# Nanobody variants against a Frigoribacterium DUF2218 domain-containing protein

Target, a DUF2218 domain-containing protein from Frigoribacterium: MIAMSALVRPTAGIRPVRQLEQSLRRDYESVPVTPHRFLVRFADGPVLITDELGSLRVDVVVSDERAARHFEDSFRTEIAVRLEEGSLDVSWSRPATVPQPLR

Starting nanobody, numbered sequentially along its chain: EVQLVESGGGVVQPGGSLRLSCAASGFTFSDRAMHWVRQAPGKGPEWVSSIDASGGSTLYADSVKGRFTISRDNSKNTLYLQMNSLRPEDTALYYCARTLRVLIPADPKTIRFDYSSQGTLVTVSS

The predicted pose of the binder on its target:
Amino acid sequence: MIAMSALVRPTAGIRPVRQLEQSLRRDYESVPVTPHRFLVRFADGPVLITDELGSLRVDVVVSDERAARHFEDSFRTEIAVRLEEGSLDVSWSRPATVPQPLR
Amino acid sequence: EVQLVESGGGVVQPGGSLRLSCAASGFTFSDRAMHWVRQAPGKGPEWVSSIDASGGSTLYADSVKGRFTISRDNSKNTLYLQMNSLRPEDTALYYCARTLRVLIPADPKTIRFDYSSQGTLVTVSS
């Protein structure tokens, strides 16, 4: 099992971040965790979205390296089909621990 | 213009196999999750299977698990459904459908299609 994290930051204004959050809530089932965190339910498992003052943190647990690359590519595509190119910057990392809702 | 054109239907005996194809044009095929839906005579539409945009994740209705395989070739803009161990209850009009989503939702009842093909008939009978 591999923990993955992304930080999604706007390159200019925060509206693209809000649009991404809203489209994920609209297009998939979401479950609130706290006022600033919610789970989005995909067939491959839940993804935790955390609102961090103008950016989003995305946390997921995947089975292996192939699944990690697949999710990263899929999530970049979710952004690309919804938002103007270059409006968001996405930084991936491999945290040592997973957030409580994903354990 | 978005087009989805399916083929590969026909008449087959129980236990037989068929492979359906769905050729896509007029959009960036590799950016969309794709789905197969069927409609048996006198019944409403039934979701069969989904595949995400890259082909890395799939989901199946319980009634077809282990017998049907969804796949895609993004270089050919084509979606496939391999149907093995066919049964008379698989007799239906099969069509492919597109959604705005890249990933597959956990609950297939929430899938909204924006385009569907016309369908190809599959008949499983002796």
């Amino acid at each position: 099992m591999i923990a993955m994290s992304a930080l999604v930051r706007p390159t200019a204004g925060i509206r693209p971040v809000r649009q991404l959050e809203q489209s994920l809530r609209r297009d998939y089932e979401s479950v609130p965790v706290t006022p600033h965190r919610f789970l989005v339910r995909f067939a491959d498992g839940p993804v935790l979205i955390t609102d961090e003052l103008g950016s989003l943190r995305v946390d997921v647990v995947v089975s292996d390296e192939r699944a990690a690359r697949h999710f990263e590519d899929s999530f970049r595509t979710e952004i690309a089909v919804r938002l103007e190119e270059g409006s968001l910057d996405v930084s991936w990392s491999r945290p040592a621990t997973v957030p409580q809702p994903l354990r | 213009e978005v087009q989805l054109v399916e083929s590969g239907g026909g008449v087959v005996q129980p236990g037989g196999s068929l492979r359906l194809s769905c050729a896509a044009s007029g959009f960036t095929f590799s950016d969309r999750a794709m789905h197969w839906v069927r409609q048996a005579p006198g019944k409403g539409p039934e979701w069969v299977s989904s595949i995400d945009a890259s082909g890395g994740s799939t989901l199946y209705a319980d009634s077809v698990k282990g017998r049907f395989t969804i796949s895609r070739d993004n270089s050919k803009n084509t979606l496939y459904l391999q149907m093995n161990s066919l049964r008379p209850e698989d007799t239906a009009l099969y069509y492919c459908a597109r959604t705005l989503r890249v990933l597959i939702p956990a609950d297939p009842k929430t899938i909204r299609f924006d385009y569907s093909s016309q369908g190809t008939l599959v008949t499983v009978s002796s």

Every structure and binding outcome here comes from computational prediction rather than measurement.

## 1. What happens on changing the binder's Leu59 to Ile?

The starting design has no reliable pose, so the contacts of Leu59 are unknown. The variant ranks about the same. Its placement is also uncertain, and the parent sequence, the best design so far, stays as it is.

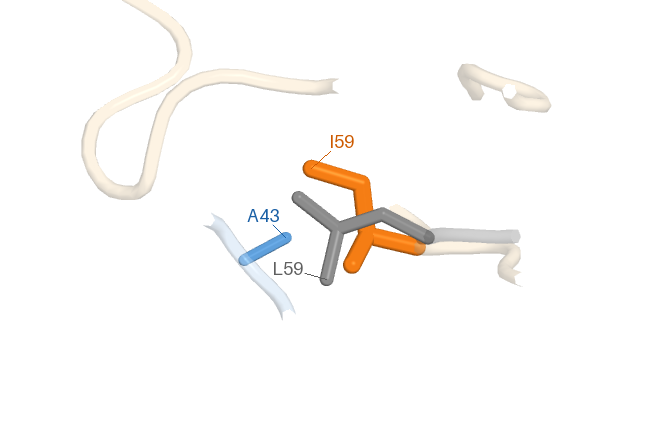
Leu59 to Ile near target Ala43, with the old side chain gray, the new one orange and the target blue. Here and below, any dashes link polar atoms that lie close in one sampled model; the discussion ignores those that don't recur across predictions.

## 2. What does Asp31 to Tyr do?

Asp31, in the binder's first recognition loop, likewise has no assignable contacts. The change is predicted to improve binding and is carried forward. A credible pose appears, with Tyr31 against target Thr77 and Val81. An aromatic ring probably suits this uncharged patch of helix better than a carboxylate.

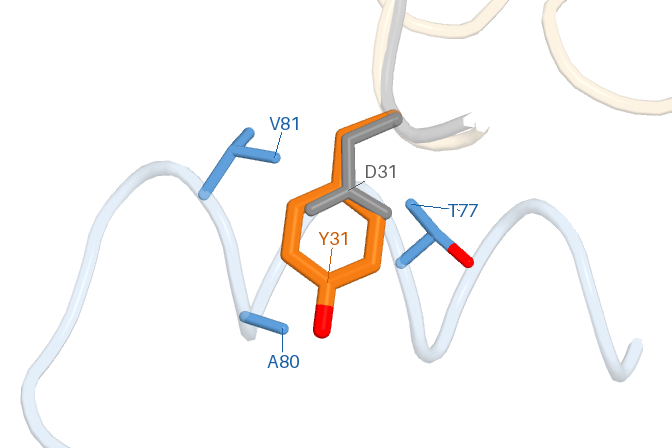
Asp31 to Tyr, with target Thr77, Ala80 and Val81.

## 3. How does Ser57 to Thr fare?

Binder Ser57 hydrogen-bonds to Asp44 in a target loop. The variant ranks lower, so serine stays. No dependable pose remains. Threonine keeps the hydroxyl, but its added methyl may make that bond harder to align.

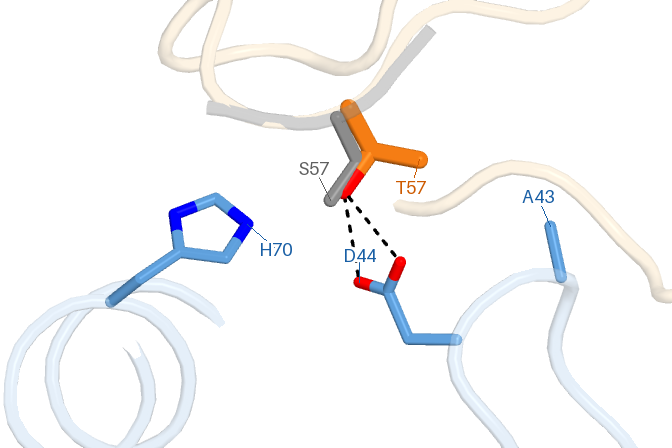
Ser57 to Thr, with target Ala43, Asp44 and His70.

## 4. What follows from Ile104 to Thr?

Ile104, in the binder's long third recognition loop, rests against target Ala43, and their backbones share a hydrogen bond. This change is expected to hurt greatly and is dropped. The binder can no longer be placed reliably, perhaps because the smaller, polar threonine offers too little hydrophobic surface.

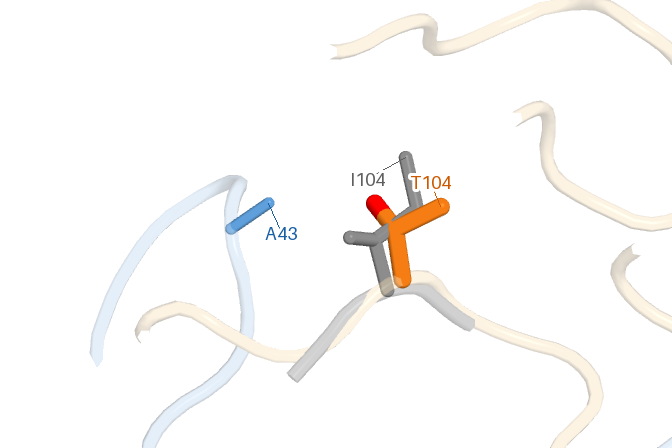
Ile104 to Thr beside target Ala43.

## 5. Where does Val102 to Trp rank?

Binder Val102 lies against target Thr77, Glu78 and Val81, its backbone hydrogen-bonded to Glu78. Tryptophan ranks far lower and is discarded. The pose becomes uncertain, which suggests that the large ring does not fit against this helix.

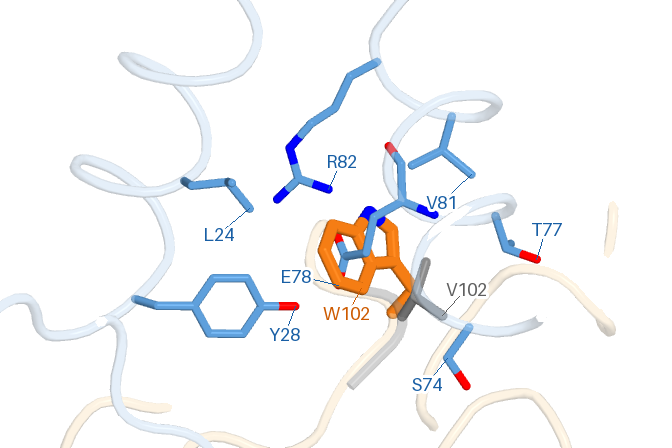
Val102 to Trp laid onto the parent's pose, with target residues including Thr77, Glu78 and Val81.

## 6. What is the effect of Tyr31 to Ser?

The binder's Tyr31 covers target Thr77 and Val81. Serine is predicted to impair binding, so tyrosine remains. The variant lacks a trustworthy pose, as the aspartate version does, and both short polar residues probably leave the patch uncovered.

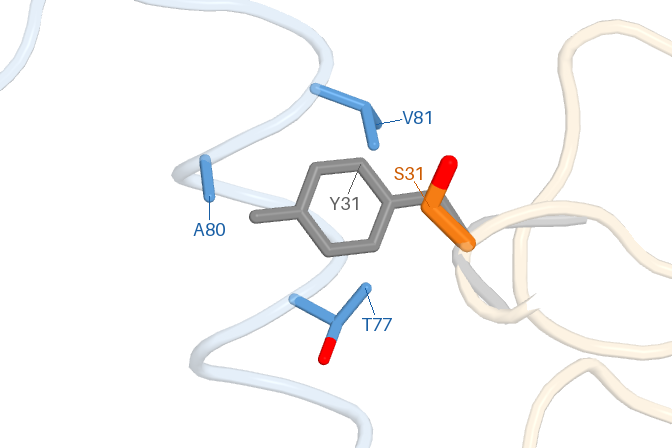
Tyr31 to Ser, with target Thr77, Ala80 and Val81.

## 7. What comes of Thr110 to Phe?

Binder Thr110 makes no consistent contact with the target. This step ranks higher and gives a new parent sequence. Phe110 reaches target Glu29, although binder Val102 loses touch with target Val81. The ring likely extends the interface by lying along the glutamate's nonpolar carbons.

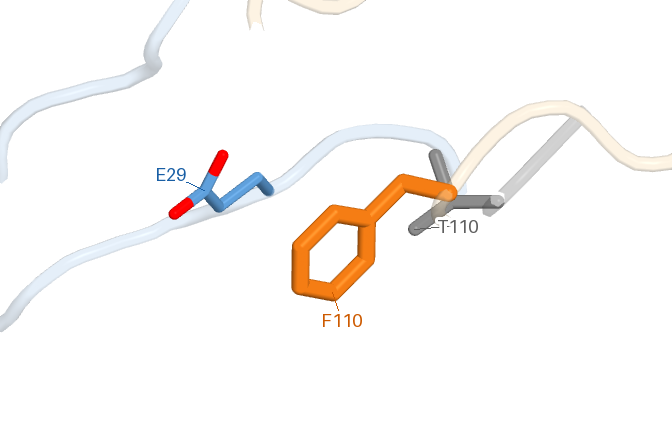
Thr110 to Phe beside target Glu29.

## 8. How does Phe110 to Leu compare?

The binder's Phe110 leans on target Glu29. With leucine, the design ranks far lower, and phenylalanine is retained. Leu110 still touches Glu29, so the contacts do not explain the drop, though a broad, flat ring may matter here.

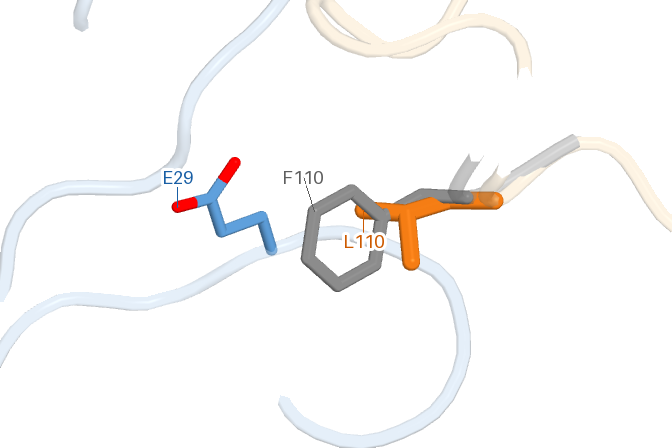
Phe110 to Leu beside target Glu29.

## 9. What happens with Ala106 to Leu?

Binder Ala106 sits against Arg41 and Phe42 of a target strand, hydrogen-bonding backbone to backbone with Arg41. The change is predicted to impair binding severely and is left behind. No convincing pose emerges, plausibly because the larger side chain holds the backbones apart.

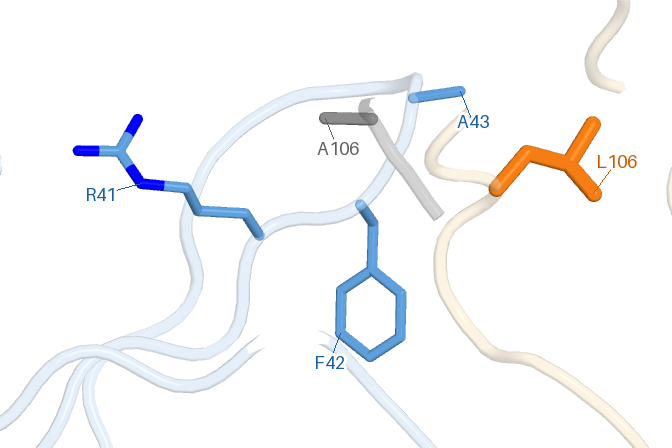
Ala106 to Leu laid onto the parent's pose, with target Arg41, Phe42 and Ala43.

## 10. What does Arg101 to Ser do?

Binder Arg101 touches target Asp27 and Tyr28 and hydrogen-bonds to the Asp27 backbone. Serine ranks far higher and enters the parent sequence. Ser101 keeps only the Tyr28 contact, but binder Leu103 now reaches target Phe71. Removing the long side chain may let the loop settle more deeply.

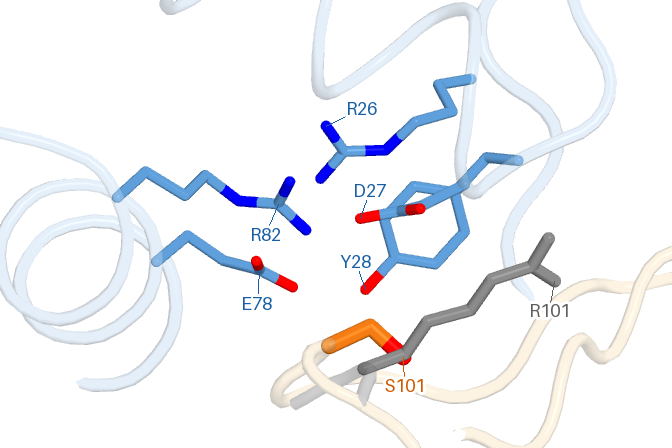
Arg101 to Ser, with target Arg26, Asp27, Tyr28, Glu78 and Arg82.

## 11. How does Ala106 to Val fare?

Binder Ala106 still touches target Arg41 and Phe42 and bonds to the Arg41 backbone. Valine is expected to hurt, so alanine stays. The hydrogen bond survives, but packing shifts from target Phe42 to Ala43, and binder Leu103 loses target Phe71. As with leucine, extra bulk seems to displace the loop.

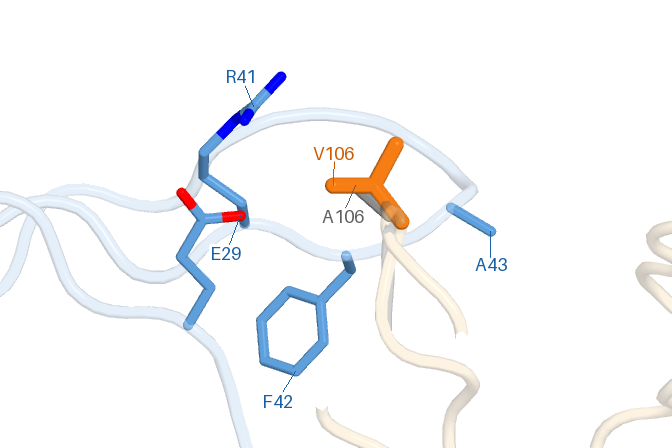
Ala106 to Val, with target Glu29, Arg41, Phe42 and Ala43.

## 12. Where does Ile104 to Leu rank?

Binder Ile104 both packs against target Ala43 and bonds to its backbone. The ranking is essentially unchanged, and the parent sequence stands. Leu104 keeps the bond without the packing, while binder Ser101 gains a hydrogen bond to target Arg82. A hydrophobic residue of equal size appears to be tolerated.

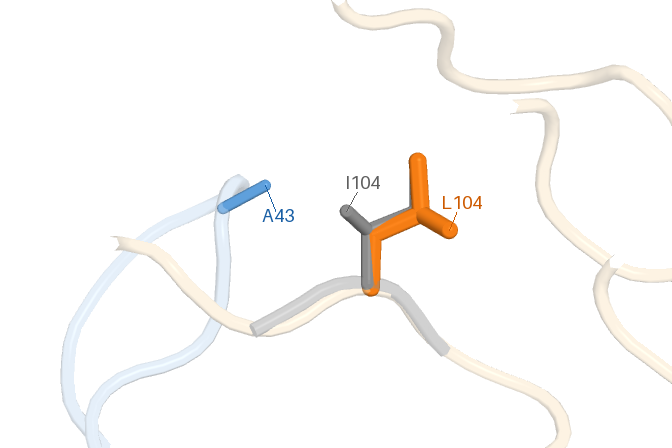
Ile104 to Leu beside target Ala43.

## 13. What about Ile104 to Pro?

This step again replaces the binder isoleucine paired with target Ala43. Proline ranks far lower and is not kept. The backbone bond persists, but the Ala43 packing goes. Binder Ser101 and Leu103 stop packing against target Tyr28, while binder Phe110 starts to, and Ser101 hydrogen-bonds to target Tyr28 and Arg82. Proline's rigid ring probably distorts the loop at a cost that the new bonds cannot repay.

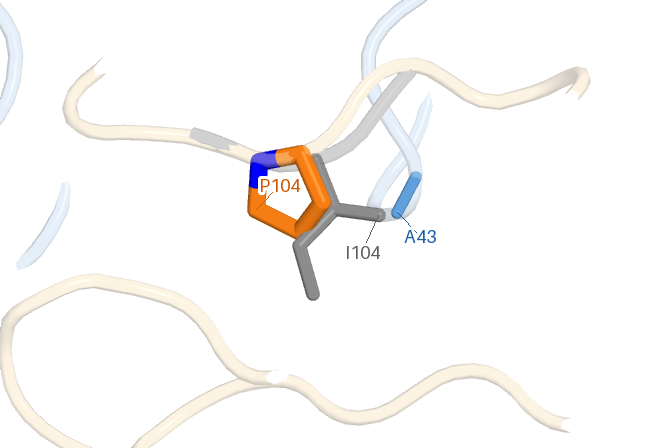
Ile104 to Pro beside target Ala43.

## 14. What follows from Leu103 to Phe?

Binder Leu103 nestles among target Tyr28, Phe42, Phe71 and Ser74, its backbone hydrogen-bonded to Tyr28 and Glu78. Predicted binding stays about level, so leucine remains. Phe103 adds packing with target Phe75 and Glu78 but loses the Glu78 bond, and the backbone of binder Val102 gains a bond to target Tyr28. These gains and losses may cancel.

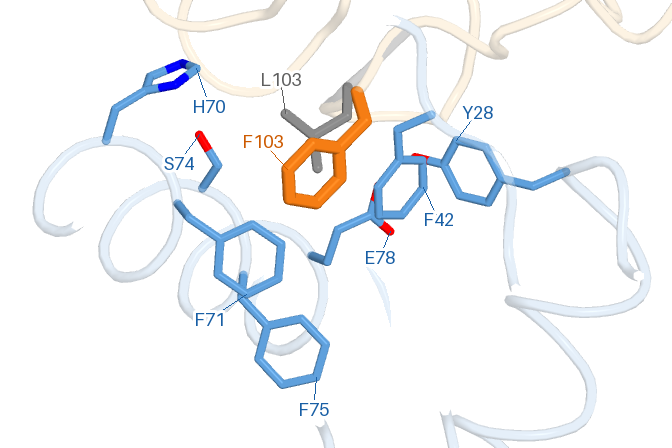
Leu103 to Phe, with target residues including Tyr28, Phe42, Phe71 and Phe75.

## 15. What is the effect of Val102 to Leu?

Binder Val102 now meets target Ser74, Thr77 and Glu78, with its backbone bonded to Glu78. The change is expected to hurt badly and is set aside. Leu102 preserves those contacts, but neighbouring Leu103 loses target Phe71, Ser74 and its own Glu78 bond. The longer side chain likely lifts that neighbour partly out of its pocket.

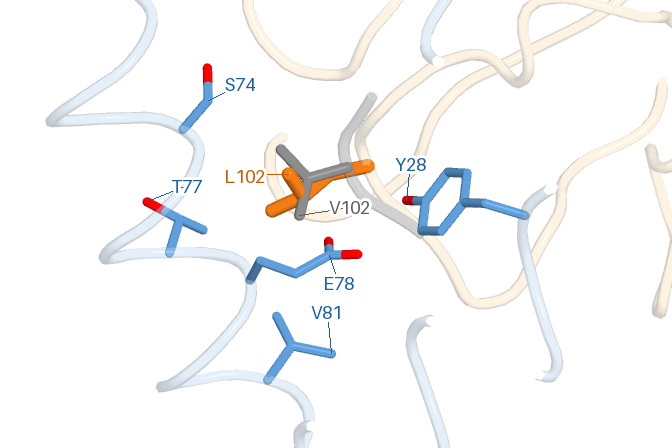
Val102 to Leu, with target Tyr28, Ser74, Thr77, Glu78 and Val81.

## 16. How does Asp107 to Arg compare?

Binder Asp107 lies near target Glu29, another negative charge. The variant ranks alongside the parent sequence and is not adopted. Arg107 forms a salt bridge with Glu29 but approaches the target's positive Arg41, so repulsion may offset the attraction.

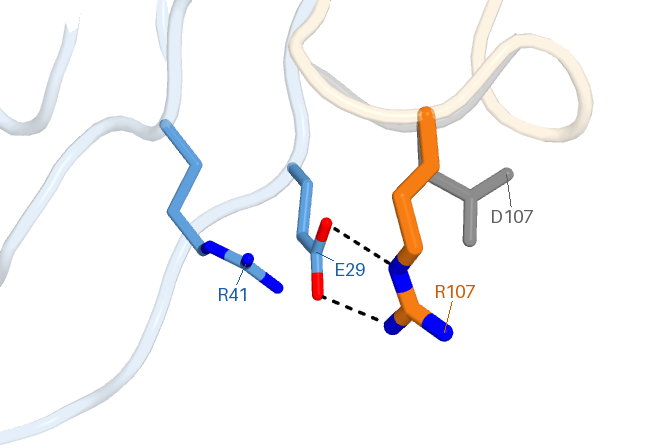
Asp107 to Arg, with target Glu29 and Arg41.

## 17. What comes of Ser101 to Glu?

Binder Ser101 touches target Tyr28. Glutamate is predicted to impair binding sharply, and serine is kept. Glu101 still meets Tyr28, to which the backbone of binder Val102 now bonds, but binder Leu103 loses target Phe71. Since arginine also does poorly here, length is a likelier shared cause than the sign of the charge.

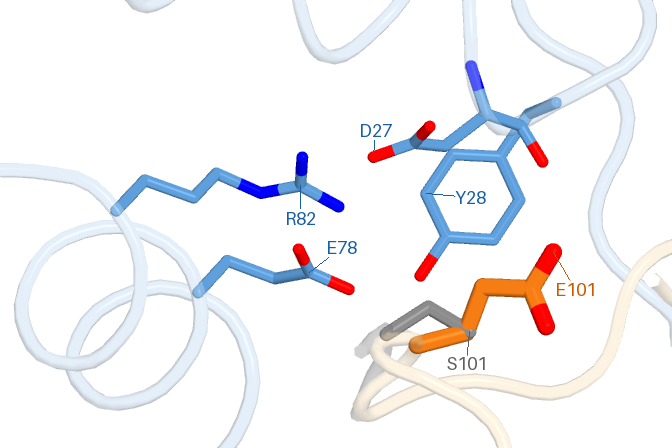
Ser101 to Glu, with target Asp27, Tyr28, Glu78 and Arg82.

## 18. What happens with Val102 to His?

Binder Val102 rests on target Ser74, Thr77 and Glu78, bonding to Glu78 through its backbone. Histidine ranks far lower, leaving valine in place. His102 retains these contacts and adds a hydrogen bond to Ser74, yet binder Leu103 again loses target Phe71. As with tryptophan and leucine, size is the probable problem.

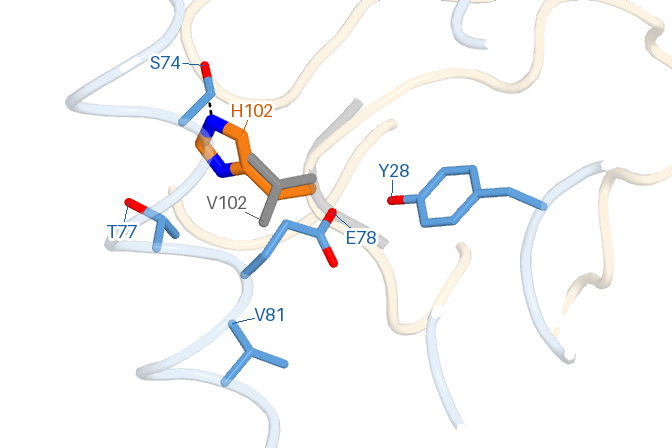
Val102 to His, with target Tyr28, Ser74, Thr77, Glu78 and Val81.

## Which design ranks highest, and what does this target want?

The best design combines Asp31 to Tyr, Thr110 to Phe and Arg101 to Ser. It ranks far higher than the start and has a confidently predicted interface.

Its sequence: EVQLVESGGGVVQPGGSLRLSCAASGFTFSYRAMHWVRQAPGKGPEWVSSIDASGGSTLYADSVKGRFTISRDNSKNTLYLQMNSLRPEDTALYYCARTLSVLIPADPKFIRFDYSSQGTLVTVSS

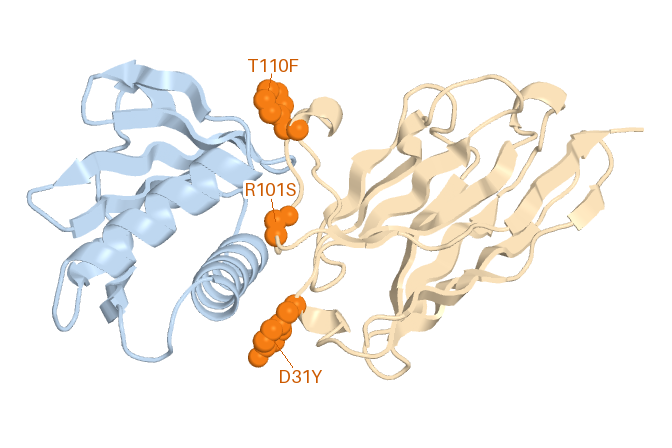
The whole final complex, with the target pale blue, the binder pale orange and side chains that differ from the start as orange spheres.

The predictions favor a closely seated third loop. Binder position 103 takes leucine or phenylalanine in the pocket lined by target Tyr28, Phe42 and Phe71. Around it, compact residues do best: serine at 101, valine at 102 and alanine at 106. Isoleucine or leucine suits 104, and the loop's backbone hydrogen-bonds to target Tyr28, Arg41, Ala43 and Glu78.

Further out, the predictions favor aromatic rings at binder positions 31 and 110, and serine at 57 facing target Asp44. The model also shows binder Asp52 and Ser54 bonding to target His70, and binder Arg112 forming a salt bridge with target Asp27, though no step tests these.

The changes predicted to weaken binding, and so to avoid, include added bulk at 101, 102 or 106, threonine at 57 or 104, proline at 104, and loss of either outer ring. In these models, an extra hydrogen bond does not make up for losing the contact between binder Leu103 and target Phe71.